The target is the sulfur carrier protein ThiS from Actinomycetes, and the binder is a 122-residue nanobody. All structures and binding outcomes here are computed, not measured.

Target sequence: MTVSSASGSPAAGSPVPIGVTVNGTDHEFADSLTVRELLERLELPCQGVALAVDGAVFPKSRWDEPVGRGWQIDVLTAVQGG

Starting nanobody: EVQLQASGGGLVQAGGSLRLSCAASGSVLGIYTAAWYRQSPGKERELVAKSRNGRTDYADSVKGRFTISNDAAKNTVDLQMNSLKPEDTAVYYCNALYLYEAGGDLGADSVWGQGTQVTVSS

Predicted structure:
């Protein structure tokens, strides 16, 4: 699907936030960030964690890529209560 | 290396029930996402039921009749199929996103099971 915005909004003074869900909870970020930076901001370790985006495995080799708008991110851990 | 084993298919009369089971073997720490798909002759494969992080989703054609469930202790994903209809006849495939230990870290991957035939006679 291709969508063009023709709205000529005056500069609003702030960039459009990046909105995602993480484990079913909405999060917004003012600036672009990588997946690794997302984990840091959520105070999650970069070890012992696996990721899925929109239901598909998101491998660690791609964690330095920018987070996309509207991603449904699942942070997967093997152990509860750790 | 993880394999999924699908079982429970067979021949059943309309109105009957079957339970499909999909079991993960190998070094699996857990199943995060599980799904059942089906494919009838001459049609594309379609999603039947999906379980992801405690949420379930069903195709409209099976809502109220089919139930997906997980058994974390056995690393299995079941599909209970009730009130079966001839149009439910298909090869059913399971798919899972599973977790594994990767050298002191956590890995994830997905895997497809072999199909199991379900045939519903009138």
């Amino acid at each position: 699907m291709t969508v063009s915005s023709a709205s000529g909004s005056p500069a609003a003074g702030s960039p459009v936030p990046i909105g995602v869900t993480v484990n079913g909870t909405d999060h917004e970020f003012a600036d672009s960030l990588t997946v690794r930076e997302l984990l840091e901001r959520l105070e999650l370790p970069c070890q012992g964690v696996a990721l899925a985006v929109d239901g598909a495995v998101f491998p660690k080799s791609r964690w330095d890529e920018p987070v996309g708008r509207g991603w449904q991110i699942d942070v997967l851990t093997a152990v509860q209560g750790g | 290396e993880v394999q999924l084993q699908a079982s429970g298919g067979g021949l059943v009369q309309a109105g009957g029930s079957l339970r499909l089971s999909c079991a993960a073997s190998g070094s699996v720490l857990g199943i995060y996402t599980a799904a059942w798909y089906r494919q009838s002759p001459g049609k594309e494969r379609e999603l039947v039921a999906k379980s992801r992080n405690g949420r379930t989703d069903y195709a409209d054609s099976v809502k109220g009749r089919f139930t997906i469930s997980n058994d974390a202790a056995k690393n299995t994903v079941d599909l209970q199929m009730n009130s079966l209809k001839p149009e439910d006849t298909a090869v059913y495939y399971c798919n899972a996103l599973y977790l594994y230990e990767a050298g002191g870290d956590l890995g994830a991957d997905s895997v497809w099971g072999q199909g199991t035939q379900v045939t519903v006679s009138s």

Numbering runs sequentially along each chain, without an antibody scheme. The nanobody's CDR3 lies across strands of the target and their adjoining loops. Its Leu97 and Ala108 rest on target Val57, Leu99 on Leu76, and Leu106 on Gly48, Val49, Ala50 and Thr77. Its Asp105 packs against target Gln47, hydrogen-bonds to the Gly48 backbone and forms a salt bridge with Lys60.

From CDR1, Leu29 meets target Ala78, while Tyr32 packs on target Leu76 and Asp74 and hydrogen-bonds to the latter. From CDR2, Arg52 pairs with that same aspartate and hydrogen-bonds to target Gln72.

## Mutant 1

Asp105 to Trp, in CDR3, ranks lower than the starting design. No reliable pose emerges. In this background, giving up the salt bridge to target Lys60 and the hydrogen bond to target Gly48 apparently costs more than the indole returns.

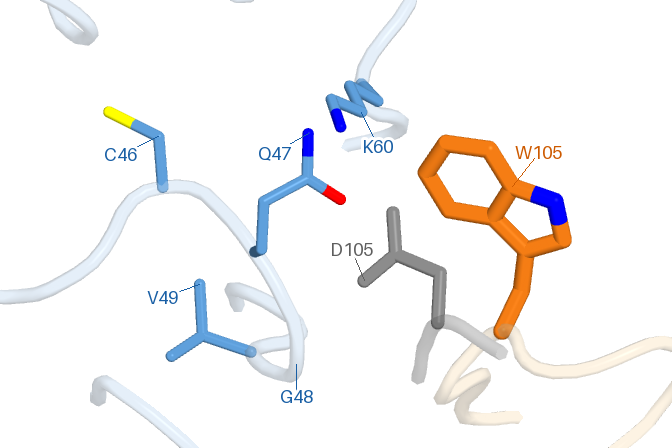
Asp105 to Trp near target Gln47, Gly48 and Lys60, with the old side chain gray, the new one orange and target residues blue. Only one of the repeated predictions is pictured each time, with dashes for its possible hydrogen bonds; some don't hold up in repeat predictions, and the text doesn't count them.

## Mutant 2

With Val28 to Ile in CDR1, computed binding is essentially unchanged. Neither side chain makes lasting contact with the target, so the extra carbon probably has nothing to engage.

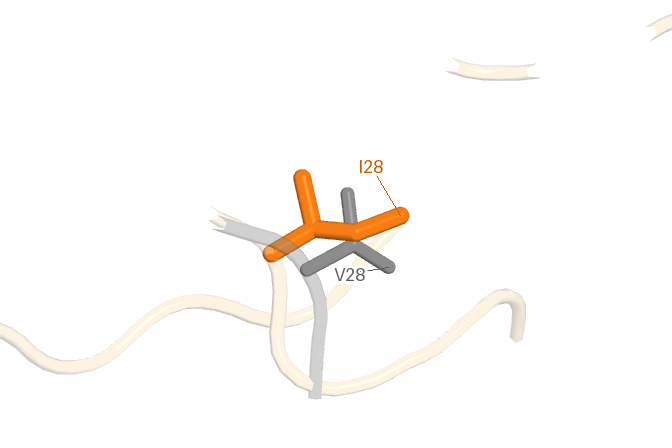
Val28 to Ile, with no target residue near enough to draw.

## Mutant 3

Arg55 to Tyr, Leu99 to Met, Leu106 to Phe and Ser110 to Phe together send computed binding down, and the placement becomes uncertain. Arg55 and Ser110 had little or no contact, but the leucines packed against target Leu76 and the Gly48 to Ala50 stretch. Reshaping them may spoil that fit.

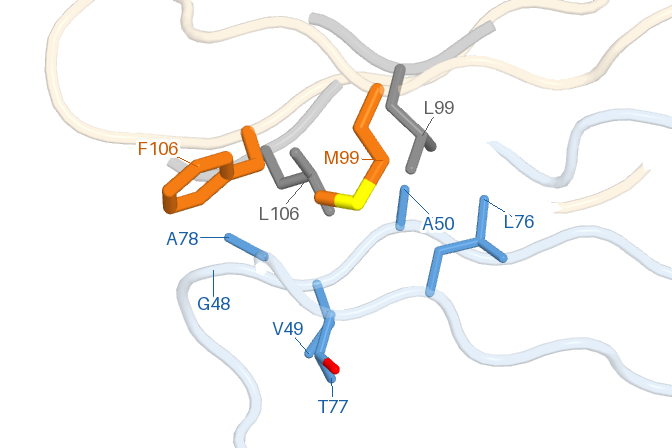
Leu106 to Phe and Leu99 to Met near target Gly48, Val49, Ala50 and Leu76.

## Mutant 4

Arg52 to Glu with Leu106 to Gln ranks far lower, yielding no dependable pose. One substitution puts a negative charge where arginine paired with target Asp74; the other brings a polar amide to a largely nonpolar patch. Either could be responsible.

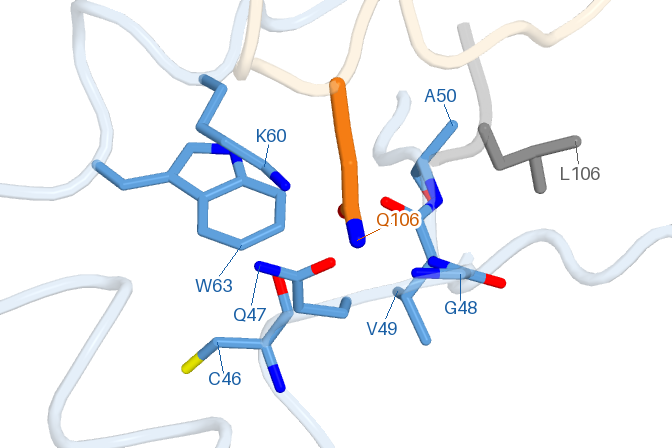
Leu106 to Gln, overlaid on the earlier pose, near target Gly48, Val49 and Ala50.

## Mutant 5

Asp109 to Ser, in CDR3, ranks about level with the starting design, which remains the running best. Both residues only graze target Val57, so the charge seems to matter little.

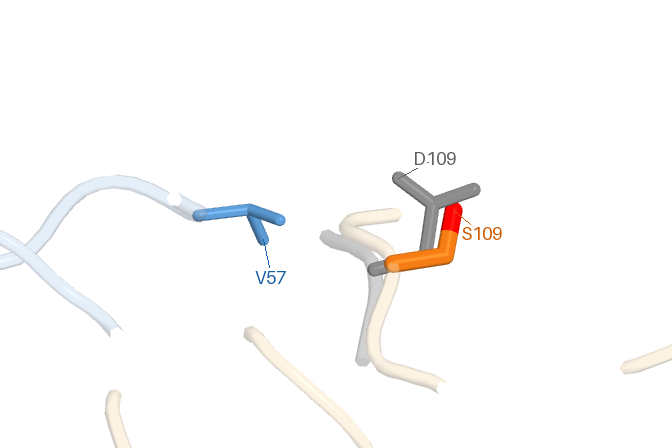
Asp109 to Ser beside target Val57.

## Mutant 6

Under Tyr32 to Leu and Ala108 to His, computed binding goes down sharply and the pose is unresolved. Leucine cannot reproduce the tyrosine's hydrogen bond to target Asp74, and histidine brings a polar ring toward the hydrophobic target Val57. The pairing leaves their separate costs unknown.

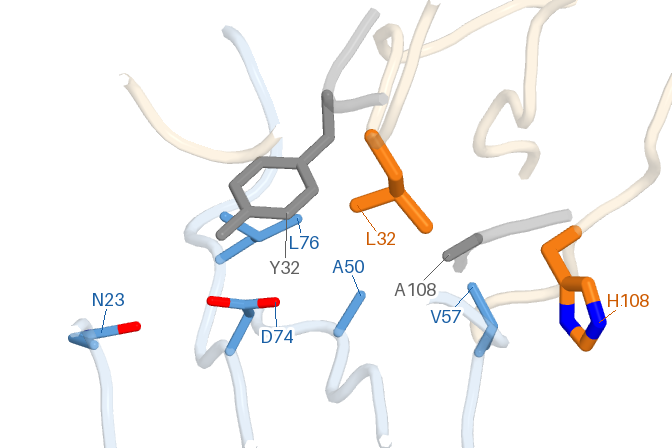
Tyr32 to Leu and Ala108 to His near target Val57, Asp74 and Leu76.

## Mutant 7

Ala108 to Leu ranks higher and becomes the running best. Where alanine reached only target Val57, leucine also packs on Ala52 and Leu76, and the nanobody's Tyr32 gains contact with target Ala52. The longer aliphatic side chain probably fills spare room over this hydrophobic surface.

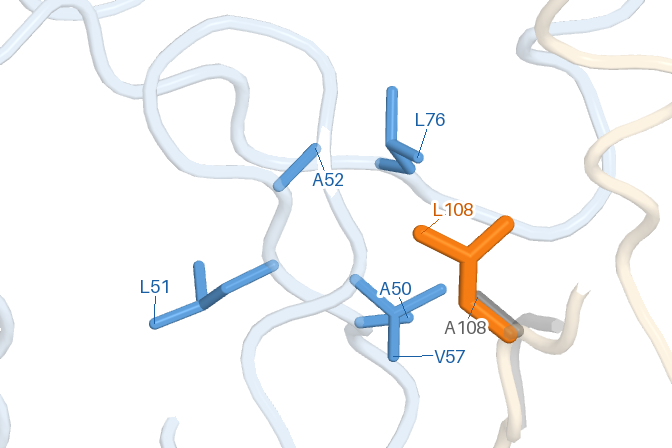
Ala108 to Leu among target Ala52, Val57 and Leu76.

## Mutant 8

Computed binding goes up with Gly30 to Arg and Gly107 to Glu, and both are carried forward. Gly30 had no stable contact, whereas arginine hydrogen-bonds to the target's Thr77 backbone and packs on Gln80. Glu107 brushes target Lys60 as well as the Ala50 that glycine grazed.

Elsewhere, the nanobody's Leu106 backbone gains a hydrogen bond to target Lys60, and Leu29 packs on target Ala78 as it did at the start. Arginine makes the more obvious new contacts, but neither substitution is tested alone.

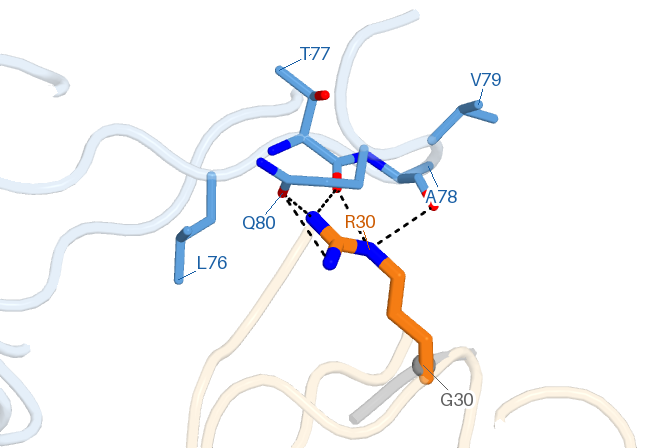
Gly30 to Arg beside the target's Leu76 to Gln80 segment.

## Mutant 9

The combination of Tyr32 to Arg, Asp105 to Tyr, Asp109 to Leu and Ser110 to Asn ranks far below the running best. The model cannot settle on a placement. Positions 109 and 110 were peripheral, so likelier causes are the loss of the ring over target Ala52 and Leu76 or of the salt bridge to target Lys60.

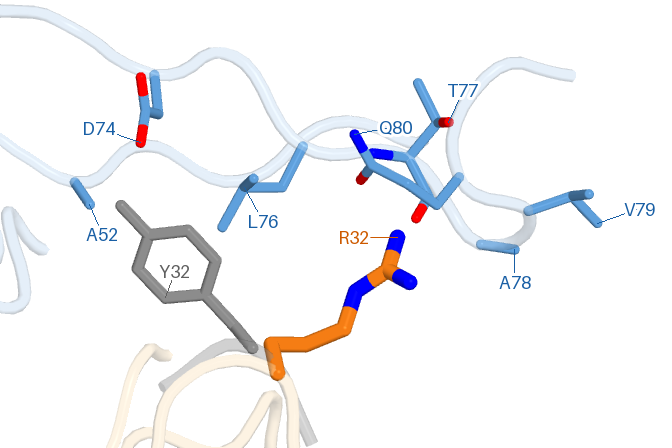
Tyr32 to Arg, overlaid on the earlier pose, near target Ala52, Asp74 and Leu76.

## Mutant 10

Val28 to Ile, Leu29 to Ile, Glu101 to Tyr and Asp105 to Trp together rank higher, giving a new running best. Ile28 stays clear of the target, Ile29 keeps the contact with target Ala78, and Tyr101 skims that alanine, which glutamate did not.

Trp105 trades the aspartate's polar bonds for packing on target Cys46, Gln47 and Lys60. The backbones of nanobody Gly104 and Leu106 now hydrogen-bond to target Gln47, and Glu107 packs on target Lys60. Tryptophan alone ranked lower in mutant 1, so its value appears to depend on the accompanying or earlier substitutions.

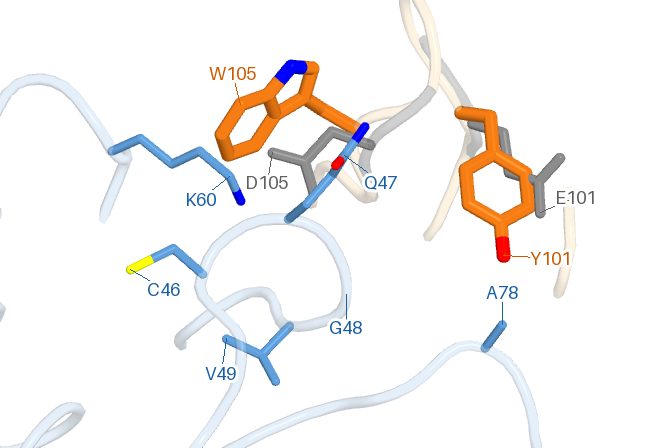
Asp105 to Trp and Glu101 to Tyr near target Cys46, Gln47, Lys60 and Ala78.

## Mutant 11

Ile29 to Ser, Thr33 to Ile, Leu97 to Arg and Trp105 to Asp bring computed binding down steeply. Aspartate recovers its original polar bonds, but the nanobody's backbone bonds to target Gln47 disappear, as does Leu106's packing on target Ala50. Ser29 hardly reaches target Ala78, and Arg97 exchanges packing on target Ala56 and Val57 for a hydrogen bond to the Gly55 backbone. New packing by Ile33 on target Gly55 and Tyr101 on target Ala78 apparently cannot offset these losses.

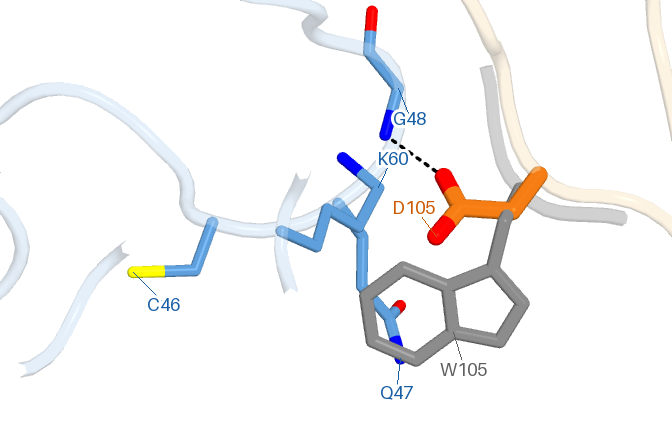
Trp105 to Asp near target Cys46, Gln47, Gly48 and Lys60.

## Mutant 12

A mutant carrying Tyr32 to Trp, Asn53 to Tyr, Leu97 to Tyr and Trp105 to Gly ranks lower. Trp32 keeps the packing but loses the hydrogen bond to target Asp74, which Tyr53 now supplies while also packing on target Leu76. Tyr97 retains target Val57 but not Ala56. Gly105 scarcely meets target Lys60, and the Gly104 backbone bond shifts there from target Gln47. Removing the indole at 105 plausibly contributes to the drop.

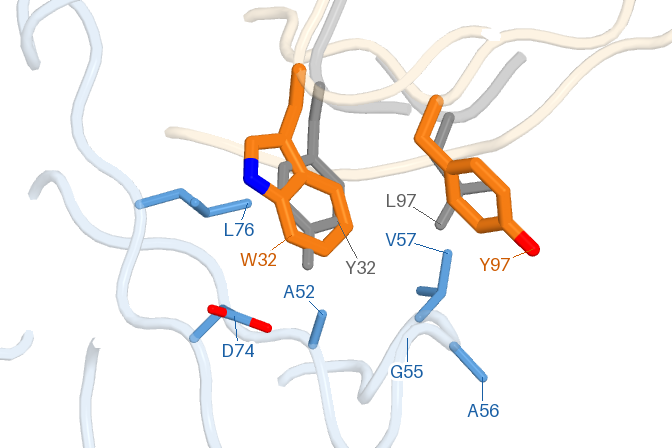
Tyr32 to Trp and Leu97 to Tyr near target Ala56, Val57, Asp74 and Leu76.

## Mutant 13

After Arg30 to Glu and Asp109 to Leu, computed binding falls a long way. Arginine was hydrogen-bonding to the target's Thr77 and Ala78 backbone and packing on Gln80; glutamate, unable to donate to backbone carbonyls, makes no lasting contact. Glu107 also loses its packing on target Lys60, though Tyr101 settles onto target Ala78. Since position 109 was marginal and tolerated serine, the arginine is the likelier loss.

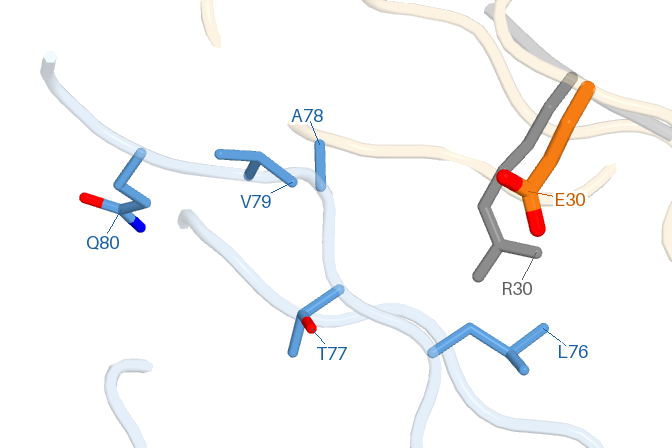
Arg30 to Glu near target Thr77, Ala78 and Gln80.

## Mutant 14

Leu97 to Phe, Leu99 to Phe, Leu106 to Met and Leu108 to Phe rank much lower as a set, without a trustworthy pose. These leucines covered the target's hydrophobic face, including Ala50, Ala52, Val57 and Leu76. Every replacement is also nonpolar, which suggests that shape matters as well as hydrophobicity.

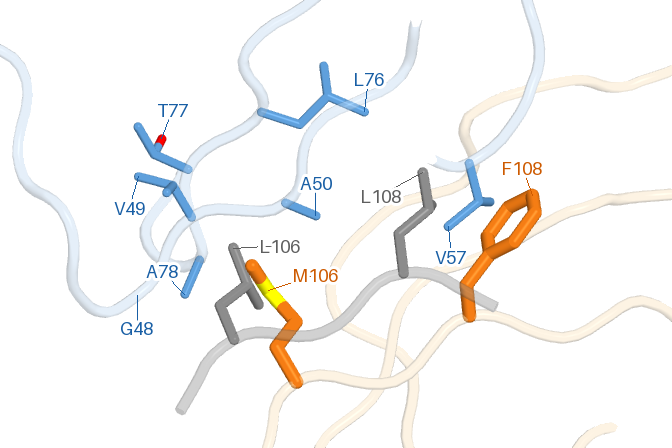
Leu106 to Met and Leu108 to Phe near target Ala50, Val57 and Leu76.

## Mutant 15

Ile29 to Val with Arg52 to His leaves computed binding about where it was, and neither is kept. Valine still packs on target Ala78. Arg52 by now only skirts target Asp74 and its neighbors, while histidine hydrogen-bonds to that aspartate. The gain may be balanced by Leu106 losing its packing on target Ala50.

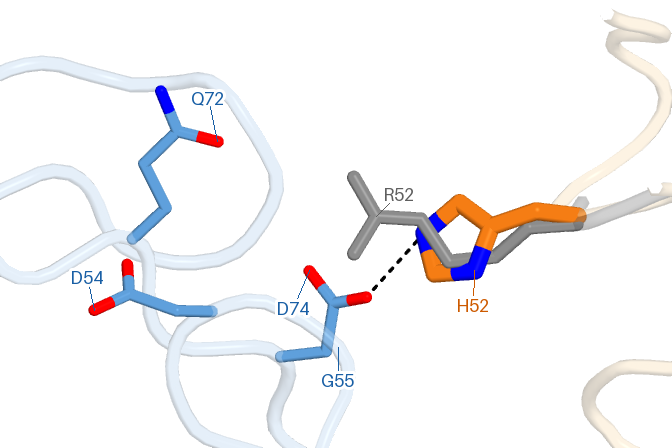
Arg52 to His near target Asp54, Gly55, Gln72 and Asp74.

## Mutant 16

With Ile29 to Leu, Leu106 to Val, Leu108 to Pro and Ser110 to Tyr, the nanobody ranks far lower and has no clear placement. Leucine served at 29 earlier, so suspicion falls on CDR3. Valine shortens the side chain that spanned target Gly48 to Ala50, and proline constrains the backbone while removing the leucine over target Val57 and Leu76.

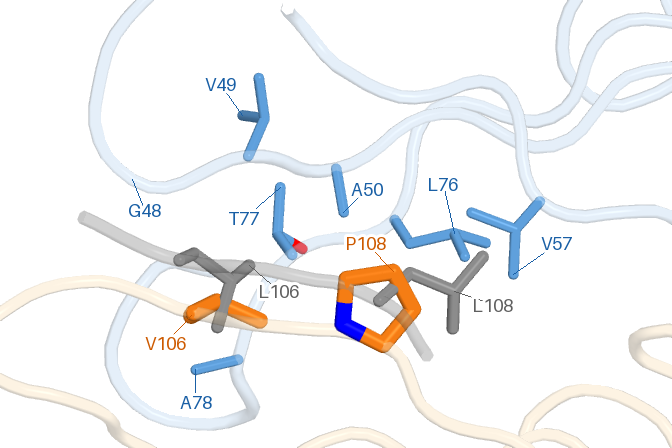
Leu106 to Val and Leu108 to Pro near target Ala50, Val57 and Leu76.

## Mutant 17

Ser110 to Thr makes no appreciable difference to computed binding. Both small residues sit at the fringe of target Val57, where an added methyl seems to gain nothing.

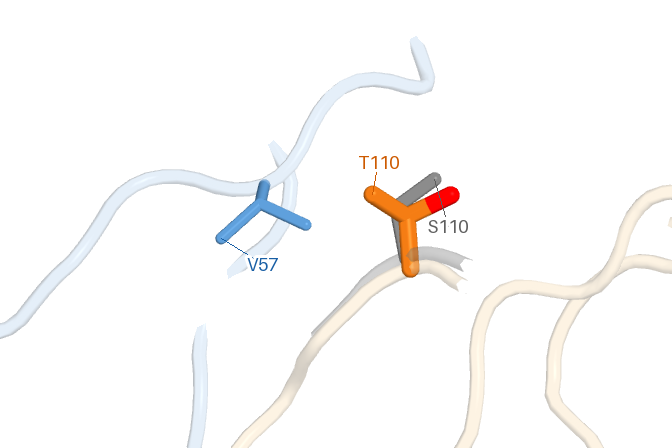
Ser110 to Thr beside target Val57.

## The final design

Mutant 10 is the best overall, ranking far higher than the start with a confidently predicted interface. It carries Val28 to Ile, Leu29 to Ile, Gly30 to Arg, Glu101 to Tyr, Asp105 to Trp, Gly107 to Glu and Ala108 to Leu.

Final nanobody: EVQLQASGGGLVQAGGSLRLSCAASGSIIRIYTAAWYRQSPGKERELVAKSRNGRTDYADSVKGRFTISNDAAKNTVDLQMNSLKPEDTAVYYCNALYLYYAGGWLELDSVWGQGTQVTVSS

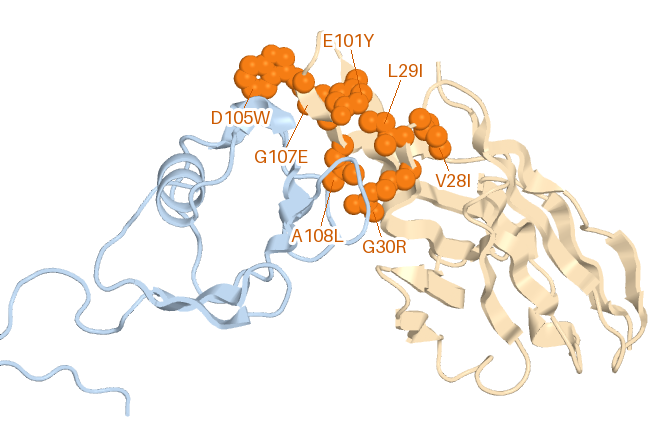
The whole final complex, with the target pale blue, the nanobody pale orange and side chains that differ from the start as orange spheres.

## What this target wants

The predictions favor leucines at nanobody positions 97, 99, 106 and 108, covering the target's Ala50, Ala52, Val57 and Leu76. Leu108 is the one gain shown in isolation. In CDR1, they favor an aliphatic residue at 29 against target Ala78, arginine at 30 to bond with the target's backbone there, and tyrosine at 32 to combine packing with a hydrogen bond to target Asp74.

Around target Gln47 and Lys60, the preferred arrangement is Trp105 and Glu107 with backbone hydrogen bonds from positions 104 and 106, although tryptophan alone does not suit the starting design. Modest changes at 28, 109 and 110 make little predicted difference.

The predictions disfavor polar, aromatic or shorter replacements for the leucines, loss of Tyr32, and acidic residues at 30 or 52. These warnings come from combined substitutions, so each individual penalty remains an inference.